The starting design is an antibody Fv, with heavy (HC) and light (LC) chains each numbered sequentially, set against a bacterial DUF3168 domain-containing protein.

Target: MNDYNILQALRGVYVTSTTTTSDNTSYIDPPESFSPYGKPLWFDEDFIPATSDTMGKTKQSGDSDRGIYQITVYTPINVGDYGKSMSDAVSAIKAVFFNGASNVYQGQKVDILDVTAQGQSENESWVRRIISINYLTFSTR

Starting design: VH: EVQLVESGGGLVQPGGSLRLSCAASGFTSNSLYESWVRQAPGKGLEWVANIYLLGGDTYYLDSLKGRFTISRDNAKNSLYLQMNSLRAEDTAVYYCARSNVLLQNALDPWGQGTLVTVSS VL: DIQMTQSPSSLSASVGDRVTITCRASQGIDNDLAWYQQKPGKAPKLLLYAASRLQSGVPSRFSGSGSGTDFTLTISSLQPEDFATYYCQQSFTDRWTFGQGTKVEIK

Co-folded model of the target and the binder:
């Protein structure tokens, strides 16, 4: 199991969302530094690697591992649109991440189990919502 | 709605080369794989090659590796298949198709195909 | 690579008949299985994805079932426009394979 291949399969689904652009995501270890300032909408990527699910049995070819791909959505505080930009962005992410969605990269299959969005929170600069994408991967020997 | 149009097919002698093109009209954000699939006269569908749009990794039917090259021009929204050292068994209609991530990477849409004939 | 085997290779049926086509994968592919219809001289058309989900615009007489290695396409009441060749295809890996096809002929 290769964590980079899992991440690239998940990131591949993420970049198909209508809300993402070439410069509005703070990716893990990007080639250039990310600046959120001046953006009306931006995202932060986190990856929590899969762990093996073992139900008291020897792991077999095709056994599953679970993990979390996390996208945090940010909009500026005091935009005055009554939450429309945040709601639209969350909906666009959920349009590609849903139960039954899947992808493959370099032989690594990932399946989306569920997607949950946390309640809105904010600080001095940003309103944010965390979208947790639970995924399943297959381990092959 | 996205439409795919293949071009570049024709008659070529064994050992020759052709470059197939697939132009997309319209834009969709749901495609992650773009593919070439071929069909010899009277035969079934055979997958030829894939390209993964994030990073551009390529995959080939083993028997074609080293002779065929899939590539993409993102600015032109176009997919290509460079076919070298062509053989009679490469005679087929060549389709381009796009995966749809919302359909578990099932292929939709397809082009109408372009015929490649390899004969002396 | 994963081999996909369809059965039967051809069949003849009357309008109104129930038609069943099977597809077997050489290893487990979960539900990463699509069905395509191809009419003579035309490009393939997606019918079903995820083994059992109907693509938009496909009549409800088409249905699919299966998971793992054994999959079935069913046409509940065959219509004249269903004369075609049908293919299964796995997308479980990034190296795809099609079944050899099943030709359905209308009497």
């Amino acid at each position: 199991m290769n964590d980079y291949n899992i991440l690239q399969a998940l990131r591949g689904v993420y970049v198909t969302s209508t809300t993402t652009t070439s410069d509005n995501t703070s990716y893990i270890d990007p080639p250039e530094s990310f600046s959120p300032y001046g953006k009306p909408l931006w995202f932060d990527e986190d990856f929590i690697p899969a762990t093996s699910d073992t139900m008291g049995k020897t792991k077999q070819s095709g056994d599953s591992d679970r993990g979390i791909y996390q996208i945090t959505v940010y909009t500026p505080i005091n935009v005055g649109d009554y939450g429309k930009s945040m709601s639209d962005a969350v909906s666009a992410i959920k349009a590609v991440f849903f139960n039954g969605a899947s992808n493959v990269y370099q032989g690594q299959k990932v399946d989306i189990l569920d997607v949950t969005a946390q309640g809105q929170s904010e600080n001095e600069s940003w309103v944010r919502r965390i979208i947790s994408i639970n995924y399943l991967t297959f381990s092959t020997r | 709605e996205v439409q795919l149009v293949e071009s570049g097919g024709g008659l070529v002698q064994p050992g020759g080369s052709l470059r197939l093109s697939c132009a997309a009209s319209g834009f969709t954000s749901n495609s992650l794989y773009e593919s070439w699939v071929r069909q010899a006269p009277g035969k079934g569908l055979e997958w030829v090659a894939n390209i993964y749009l994030l990073g551009g990794d390529t995959y080939y039917l083993d028997s074609l590796k080293g002779r065929f090259t899939i590539s993409r021009d993102n600015a032109k929204n176009s997919l290509y298949l460079q076919m070298n050292s062509l053989r009679a068994e490469d005679t087929a209609v060549y389709y381009c198709a796009r995966s749809n991530v919302l359909l578990q990477n099932a292929l939709d849409p397809w082009g109408q195909g372009t015929l490649v004939t390899v004969s002396s | 690579d994963i081999q996909m085997t369809q059965s039967p290779s051809s069949l003849s049926a009357s309008v109104g008949d129930r038609v069943t086509i099977t597809c077997r994968a050489s290893q487990g592919i979960d539900n990463d299985l699509a069905w395509y219809q191809q009419k003579p001289g035309k490009a393939p058309k997606l019918l079903l994805y995820a083994a059992s989900r109907l693509q938009s615009g496909v009549p409800s007489r088409f249905s699919g079932s299966g998971s793992g290695t054994d999959f079935t396409l069913t046409i509940s009441s065959l219509q004249p426009e269903d004369f075609a060749t049908y293919y299964c295809q796995q997308s479980f890996t990034d190296r795809w394979t099609f079944g050899q096809g099943t030709k359905v002929e209308i009497k």

HC Leu32, Leu54 and Val101 lie along the target helix spanning Gln8 to Thr16, while HC Leu102 covers target Val96 and Phe98. HC Tyr33, Tyr52, Asp57 and Asn105 hydrogen-bond to the target stretch from Asn103 to Gln106, and LC Asp32 forms a salt bridge with target Lys109.

All structures and binding outcomes here are predictions, with no experimental measurements behind them. Each trial alters the template, meaning the best design so far, and is compared with it.

Trial 1. Is the variant with HC Tyr52→Asn and HC Leu54→His worth synthesizing for tighter binding?

Result: No, it is predicted to bind far worse, with no reliable pose. Tyr52 links the target's Gln8 backbone to Asn103 and Tyr105, and Leu54 rests against target Gln8 and Arg11. Shorter Asn and more polar His could each weaken this arrangement.

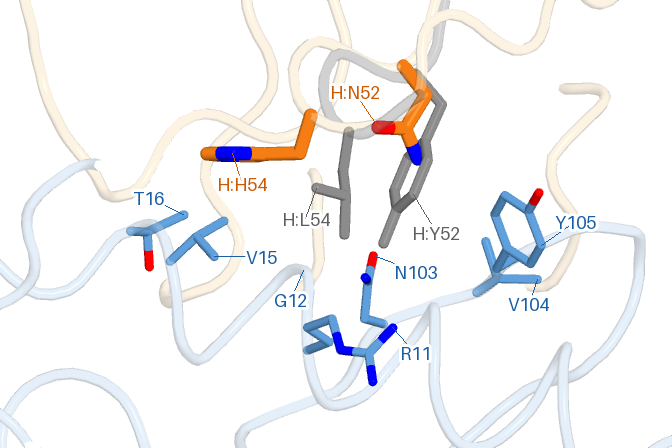
HC Tyr52→Asn and Leu54→His on the template's pose near target Arg11, Asn103 and Tyr105, with old side chains gray, new ones orange and target residues blue. These views use one predicted model apiece and draw its polar contacts as dashes; the text follows the consensus of the predictions, so the two can differ.

Trial 2. Would ordering HC Tyr59→Ser with LC Asp32→Trp give a better binder?

Result: No, a far worse one is predicted, and its placement is uncertain. Ser offers less surface to target Gln106 than Tyr, and Trp cannot keep the salt bridge to target Lys109. Their effects cannot be separated.

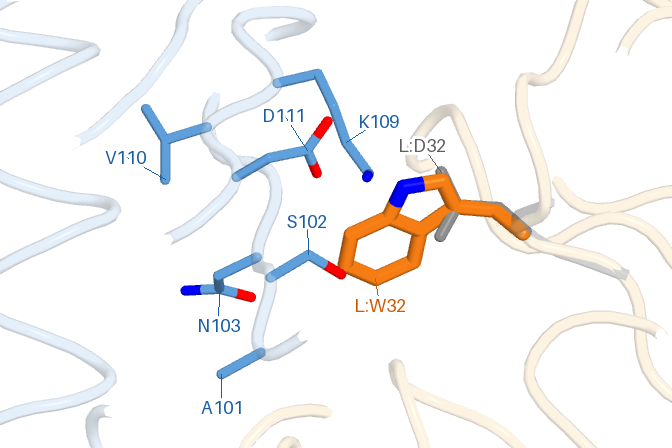
LC Asp32→Trp on the template's pose, near target Lys109 and Asp111.

Trial 3. After HC Asp57→Pro and LC Thr93→Ser, how well does the design bind?

Result: Far less well in the prediction, which finds no dependable pose. Asp57 hydrogen-bonds to target Tyr105 and Gln106, whereas Thr93 only grazes target Val104. Proline lacks a polar side chain and constrains the backbone, making it the likelier cause.

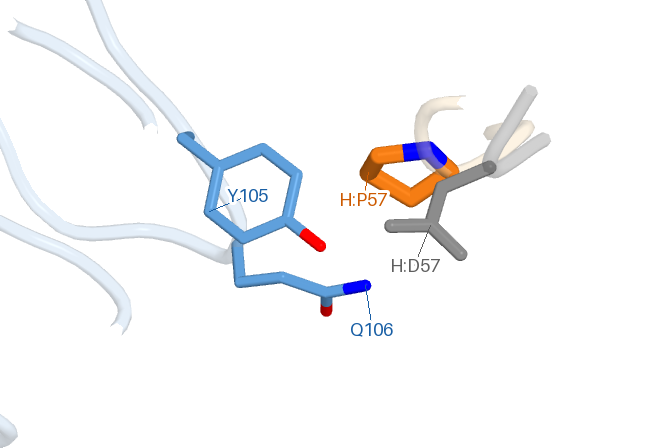
HC Asp57→Pro on the template's pose, beside target Tyr105 and Gln106.

Trial 4. Does the design bind better with HC Tyr52→Trp and HC Asn105→Arg?

Result: No, predicted binding is far worse, and the complex cannot be placed with confidence. Both original residues hydrogen-bond to target Asn103, and either bulkier replacement might crowd that site.

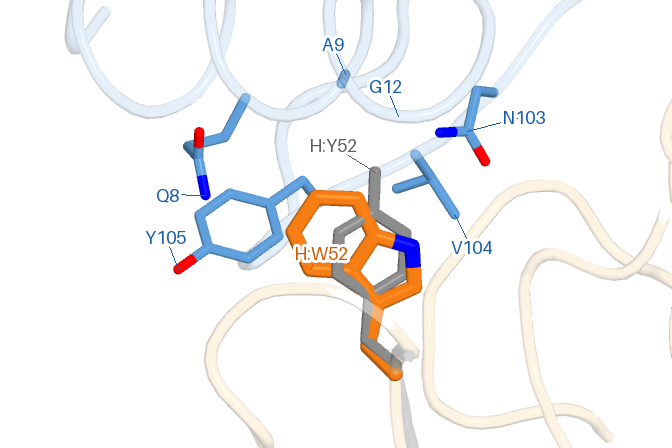
HC Tyr52→Trp on the template's pose, near target Gln8, Asn103 and Tyr105.

Trial 5. If HC Leu32→Arg and LC Asp30→Tyr are introduced, does binding go down?

Result: Yes, it is predicted to drop sharply, leaving no trustworthy pose. Tyr removes a negative charge near target Asp111, which ought to help. Arg, however, brings a charge to where Leu meets target Gly12, Val13 and Thr16, a largely nonpolar patch that may suit it poorly.

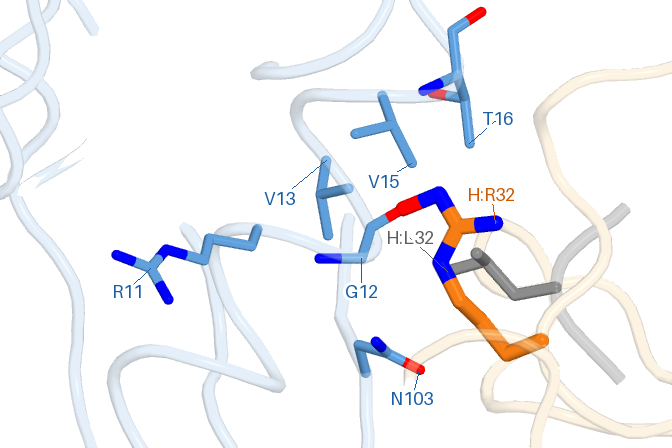
HC Leu32→Arg near target Gly12, Val13 and Thr16.

Trial 6. Is HC Ser29→Phe worth synthesizing for tighter binding?

Result: Probably not, as predicted binding looks unchanged. Ser touches target Thr16 and hydrogen-bonds to its backbone; Phe leans on target Thr18 instead. LC Asp94 also stops packing against target Gln106. The gains and losses may cancel, and Ser stays.

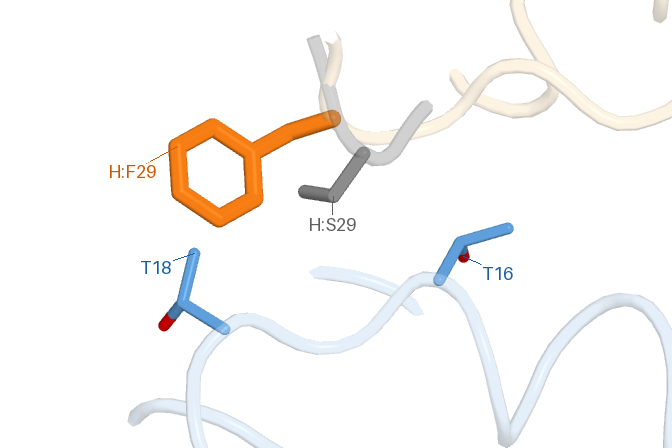
HC Ser29→Phe beside target Thr16 and Thr18.

Trial 7. Would ordering HC Leu32→Ile give a better binder?

Result: Yes, a far better one is predicted, and it becomes the template. Leu contacts target Gly12, Val13 and Thr16, while Ile keeps only Gly12, so the contacts do not explain the gain. Ile branches nearer the backbone and may seat the CDR-H1 loop more comfortably.

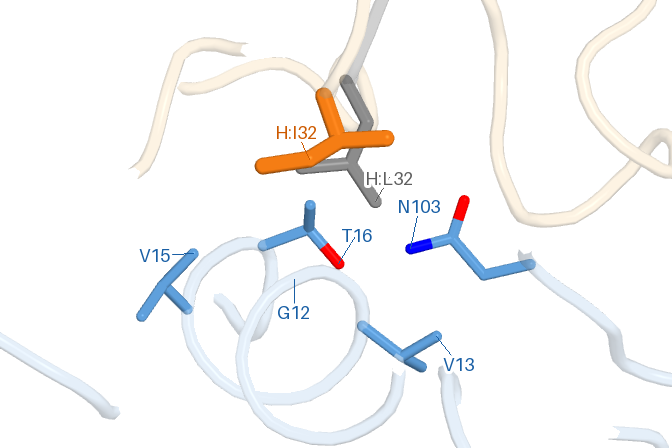
HC Leu32→Ile near target Gly12, Val13, Thr16 and Asn103.

Trial 8. After HC Leu102→Trp, how well does the design bind?

Result: About as well as before, by prediction. Trp keeps target Val96 but trades Phe98 for packing and a hydrogen bond at Thr16, while HC Val101 gains contact with target Asn103. The larger ring seems tolerated without benefit, so Leu remains.

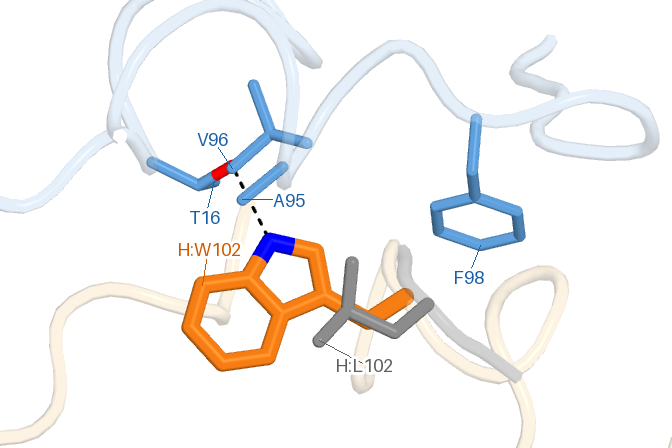
HC Leu102→Trp among target Thr16, Val96 and Phe98.

Trial 9. Does the design bind better with HC Ser31→Thr and LC Ser91→Asp?

Result: No, predicted binding is about the same. Before and after, these positions merely brush target Thr16 and Val104, respectively, which may explain the indifference. LC Asp94 gains contact with target Tyr105, but neither substitution is kept.

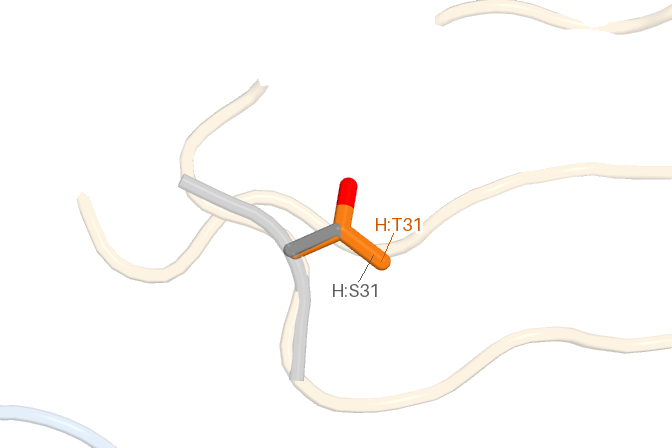
HC Ser31→Thr, with no target residue near enough to be drawn.

Trial 10. If HC Leu102→Phe is introduced, does binding go down?

Result: Yes, the predicted drop is large, and the template stands. Phe covers target Val96 and Phe98 just as Leu does, and LC Asp32 adds packing against target Lys109. The contacts offer no explanation, nor does bulk alone, since the larger Trp is tolerated.

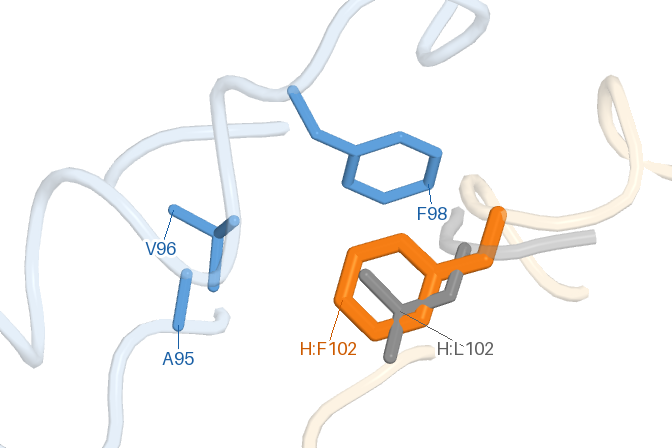
HC Leu102→Phe beside target Ala95, Val96 and Phe98.

Trial 11. Is the variant with HC Tyr33→Phe and HC Asp57→Pro worth synthesizing for tighter binding?

Result: No, it is expected to bind far worse, and no convincing pose emerges. Phe lacks the hydroxyl that can bond to the target's Val104 backbone, and Pro again removes the Asp that bonds to target Tyr105 and Gln106. Both Pro57 variants fare badly, though neither tests it alone.

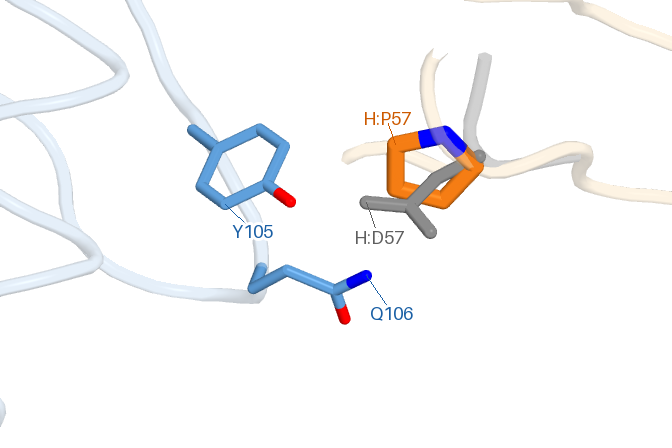
HC Asp57→Pro on the template's pose, next to target Tyr105 and Gln106.

Trial 12. Would ordering HC Leu54→Phe with HC Leu102→Phe give a better binder?

Result: Yes, a better one is predicted, and both enter the template. Phe54 loses Leu's backbone hydrogen bond to target Gln8, but still lies against Gln8 and Arg11 and now reaches Val15 and Tyr27. Phe102 keeps target Val96 and Phe98. Elsewhere, HC Ile32 gains target Val13 and Asn103, HC Tyr52 settles against target Gln8, and HC Asp57 loses its bond to target Gln106. Since Phe102 alone is unfavorable, the gain points to Phe54, whose ring probably covers more of the target's nonpolar surface.

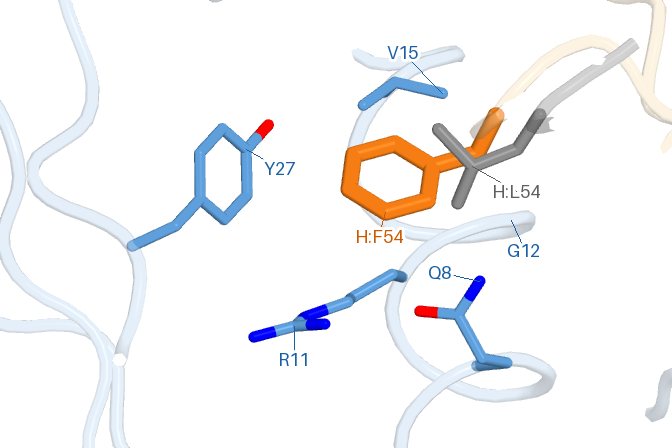
HC Leu54→Phe among target Gln8, Arg11, Val15 and Tyr27.

Trial 13. After HC Ile32→Leu and HC Gln104→Tyr, how well does the design bind?

Result: Far less well, by prediction, with the pose left in doubt. Ile32 fits against target Gly12, Val13 and Asn103, and reverting it undoes an earlier gain. Gln104 only skims target Gly100, Ser102 and Lys109, but a bulky Tyr there could also contribute.

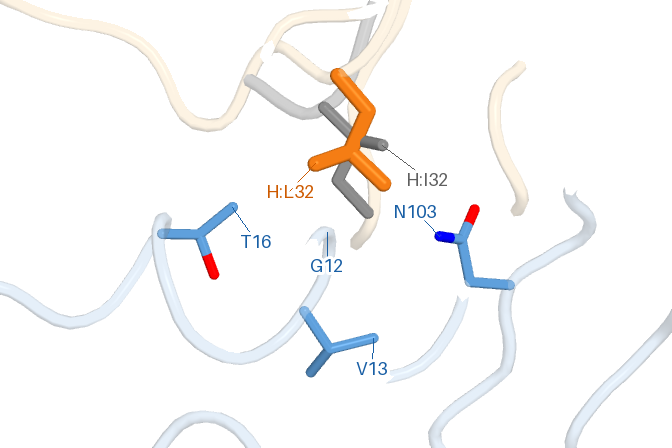
HC Ile32→Leu near target Gly12, Val13 and Asn103.

Trial 14. Does the design bind better with HC Asn30→Gln and HC Phe54→Gly?

Result: No, it is predicted to bind far worse and has no credible pose. Asn30 hardly reaches target Thr16, whereas Gly54 removes the whole ring lying against target Gln8, Arg11, Val15 and Tyr27. That loss is the more plausible cause.

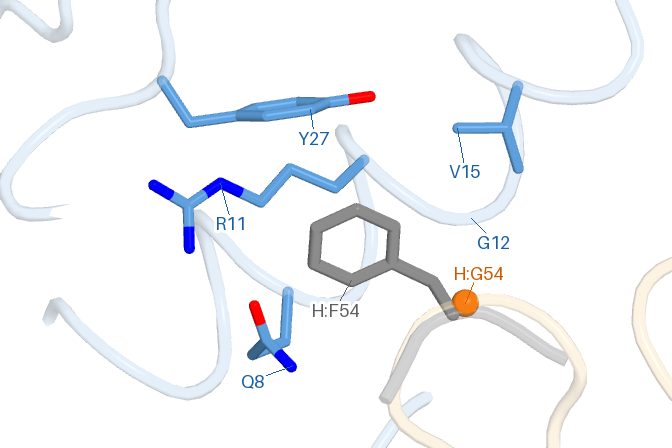
HC Phe54→Gly on the template's pose, near target Gln8, Arg11, Val15 and Tyr27.

Trial 15. If HC Tyr52→Asp is introduced, does binding go down?

Result: Yes, predicted binding falls steeply, and the pose becomes unreliable. Tyr52 hydrogen-bonds to target Asn103 and the Gln8 and Gly12 backbone, while nestling against Gln8, Gly12 and Tyr105. Short, charged Asp probably cannot span helix and strand. With the Asn and Trp variants, this suggests a need for both Tyr's shape and its hydroxyl.

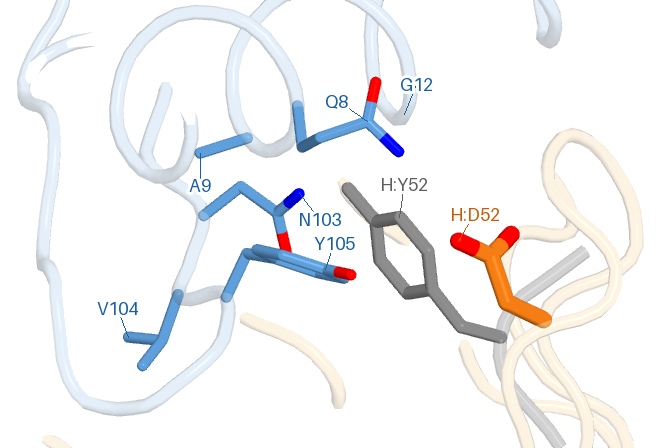
HC Tyr52→Asp on the template's pose, near target Gln8, Gly12, Asn103 and Tyr105.

Trial 16. Is the variant with HC Ser31→Arg and HC Gln104→Asn worth synthesizing for tighter binding?

Result: No, it is predicted to bind worse. Arg31, like Ser, only brushes target Thr16. Asn104 turns Gln's glancing contacts into hydrogen bonds with target Ser102 and the Gly100 backbone, and LC Asp30 is no longer close to target Asp111. These apparently helpful changes leave the decline unexplained.

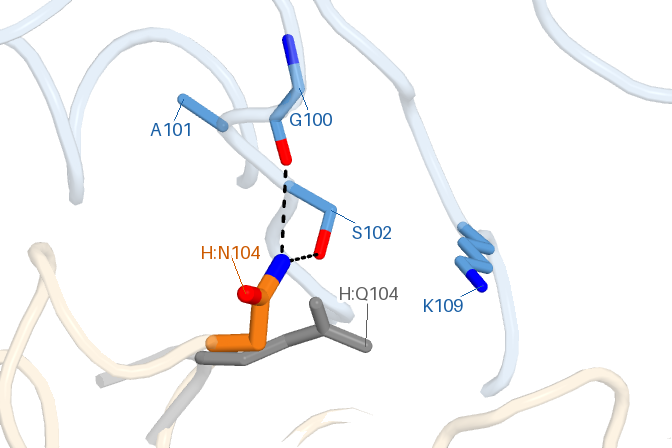
HC Gln104→Asn near target Gly100, Ser102 and Lys109.

Trial 17. Would ordering HC Leu53→Gly with HC Tyr59→Ile give a better binder?

Result: Yes, a better one is predicted, and both are kept. Leu53 has no steady target contact, and Gly just grazes target Val15. Ile59 gives up Tyr's hydrogen bond and packing at target Gln106 for a faint touch, while HC Ile32 and Val101 lose target Val13. The contacts do not account for the gain, and neither substitution can be credited alone.

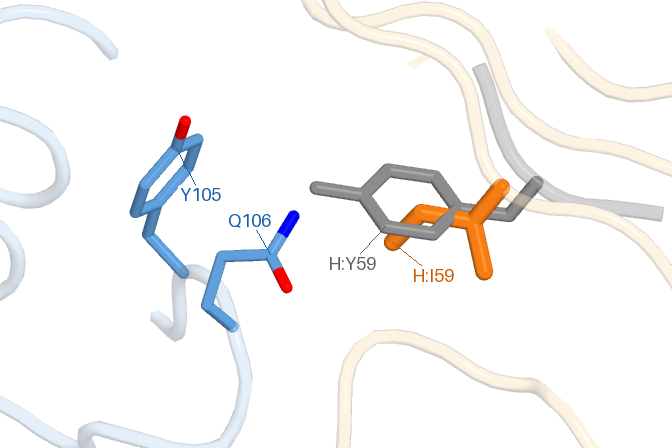
HC Tyr59→Ile beside target Tyr105 and Gln106.

This last template is the best design overall, predicted to bind far better than the start and with a confidently modelled interface. It carries HC Leu32→Ile, Leu53→Gly, Leu54→Phe, Tyr59→Ile and Leu102→Phe.

Final design: VH: EVQLVESGGGLVQPGGSLRLSCAASGFTSNSIYESWVRQAPGKGLEWVANIYGFGGDTIYLDSLKGRFTISRDNAKNSLYLQMNSLRAEDTAVYYCARSNVFLQNALDPWGQGTLVTVSS VL: DIQMTQSPSSLSASVGDRVTITCRASQGIDNDLAWYQQKPGKAPKLLLYAASRLQSGVPSRFSGSGSGTDFTLTISSLQPEDFATYYCQQSFTDRWTFGQGTKVEIK

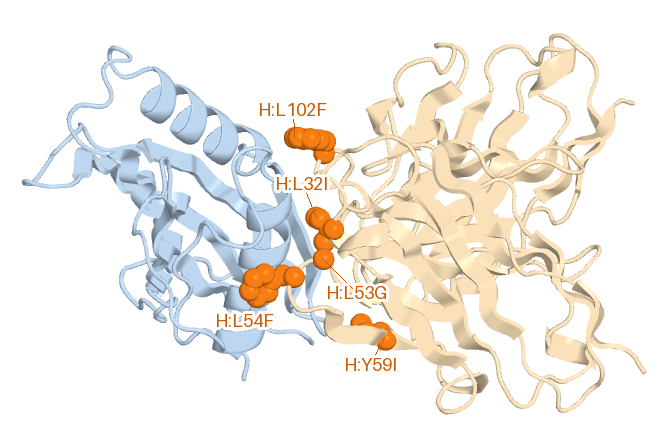
The final complex, with the target pale blue, the binder pale orange and side chains that differ from the start as orange spheres.

The predictions favor nonpolar side chains of the right shape beside the target's Gln8–Thr16 helix: Ile rather than Leu at HC 32, Phe at HC 54 reaching target Val15 and Tyr27, and Val at HC 101. HC Tyr52 ties that helix to target Asn103 and Tyr105. Over target Val96 and Phe98, HC 102 takes Leu or Trp, while Phe fares well only alongside Phe54.

Along the target's strand and adjoining loop, the favored designs keep polar partners: HC Tyr33 for the Val104 backbone, HC Asn105 for Asn103, HC Asp57 for Tyr105, LC Asp94 for the Gln106 and Gly107 backbone, and LC Asp32 for Lys109. None of these is tested alone. HC Gly53 and Ile59 are favored as a pair.

The predictions argue against replacing HC Tyr52 and, on evidence from paired substitutions, against Arg at HC 32, His or Gly at HC 54, Pro at HC 57 and Trp at LC 32. They also show that extra hydrogen bonds or contacts do not by themselves make a better design.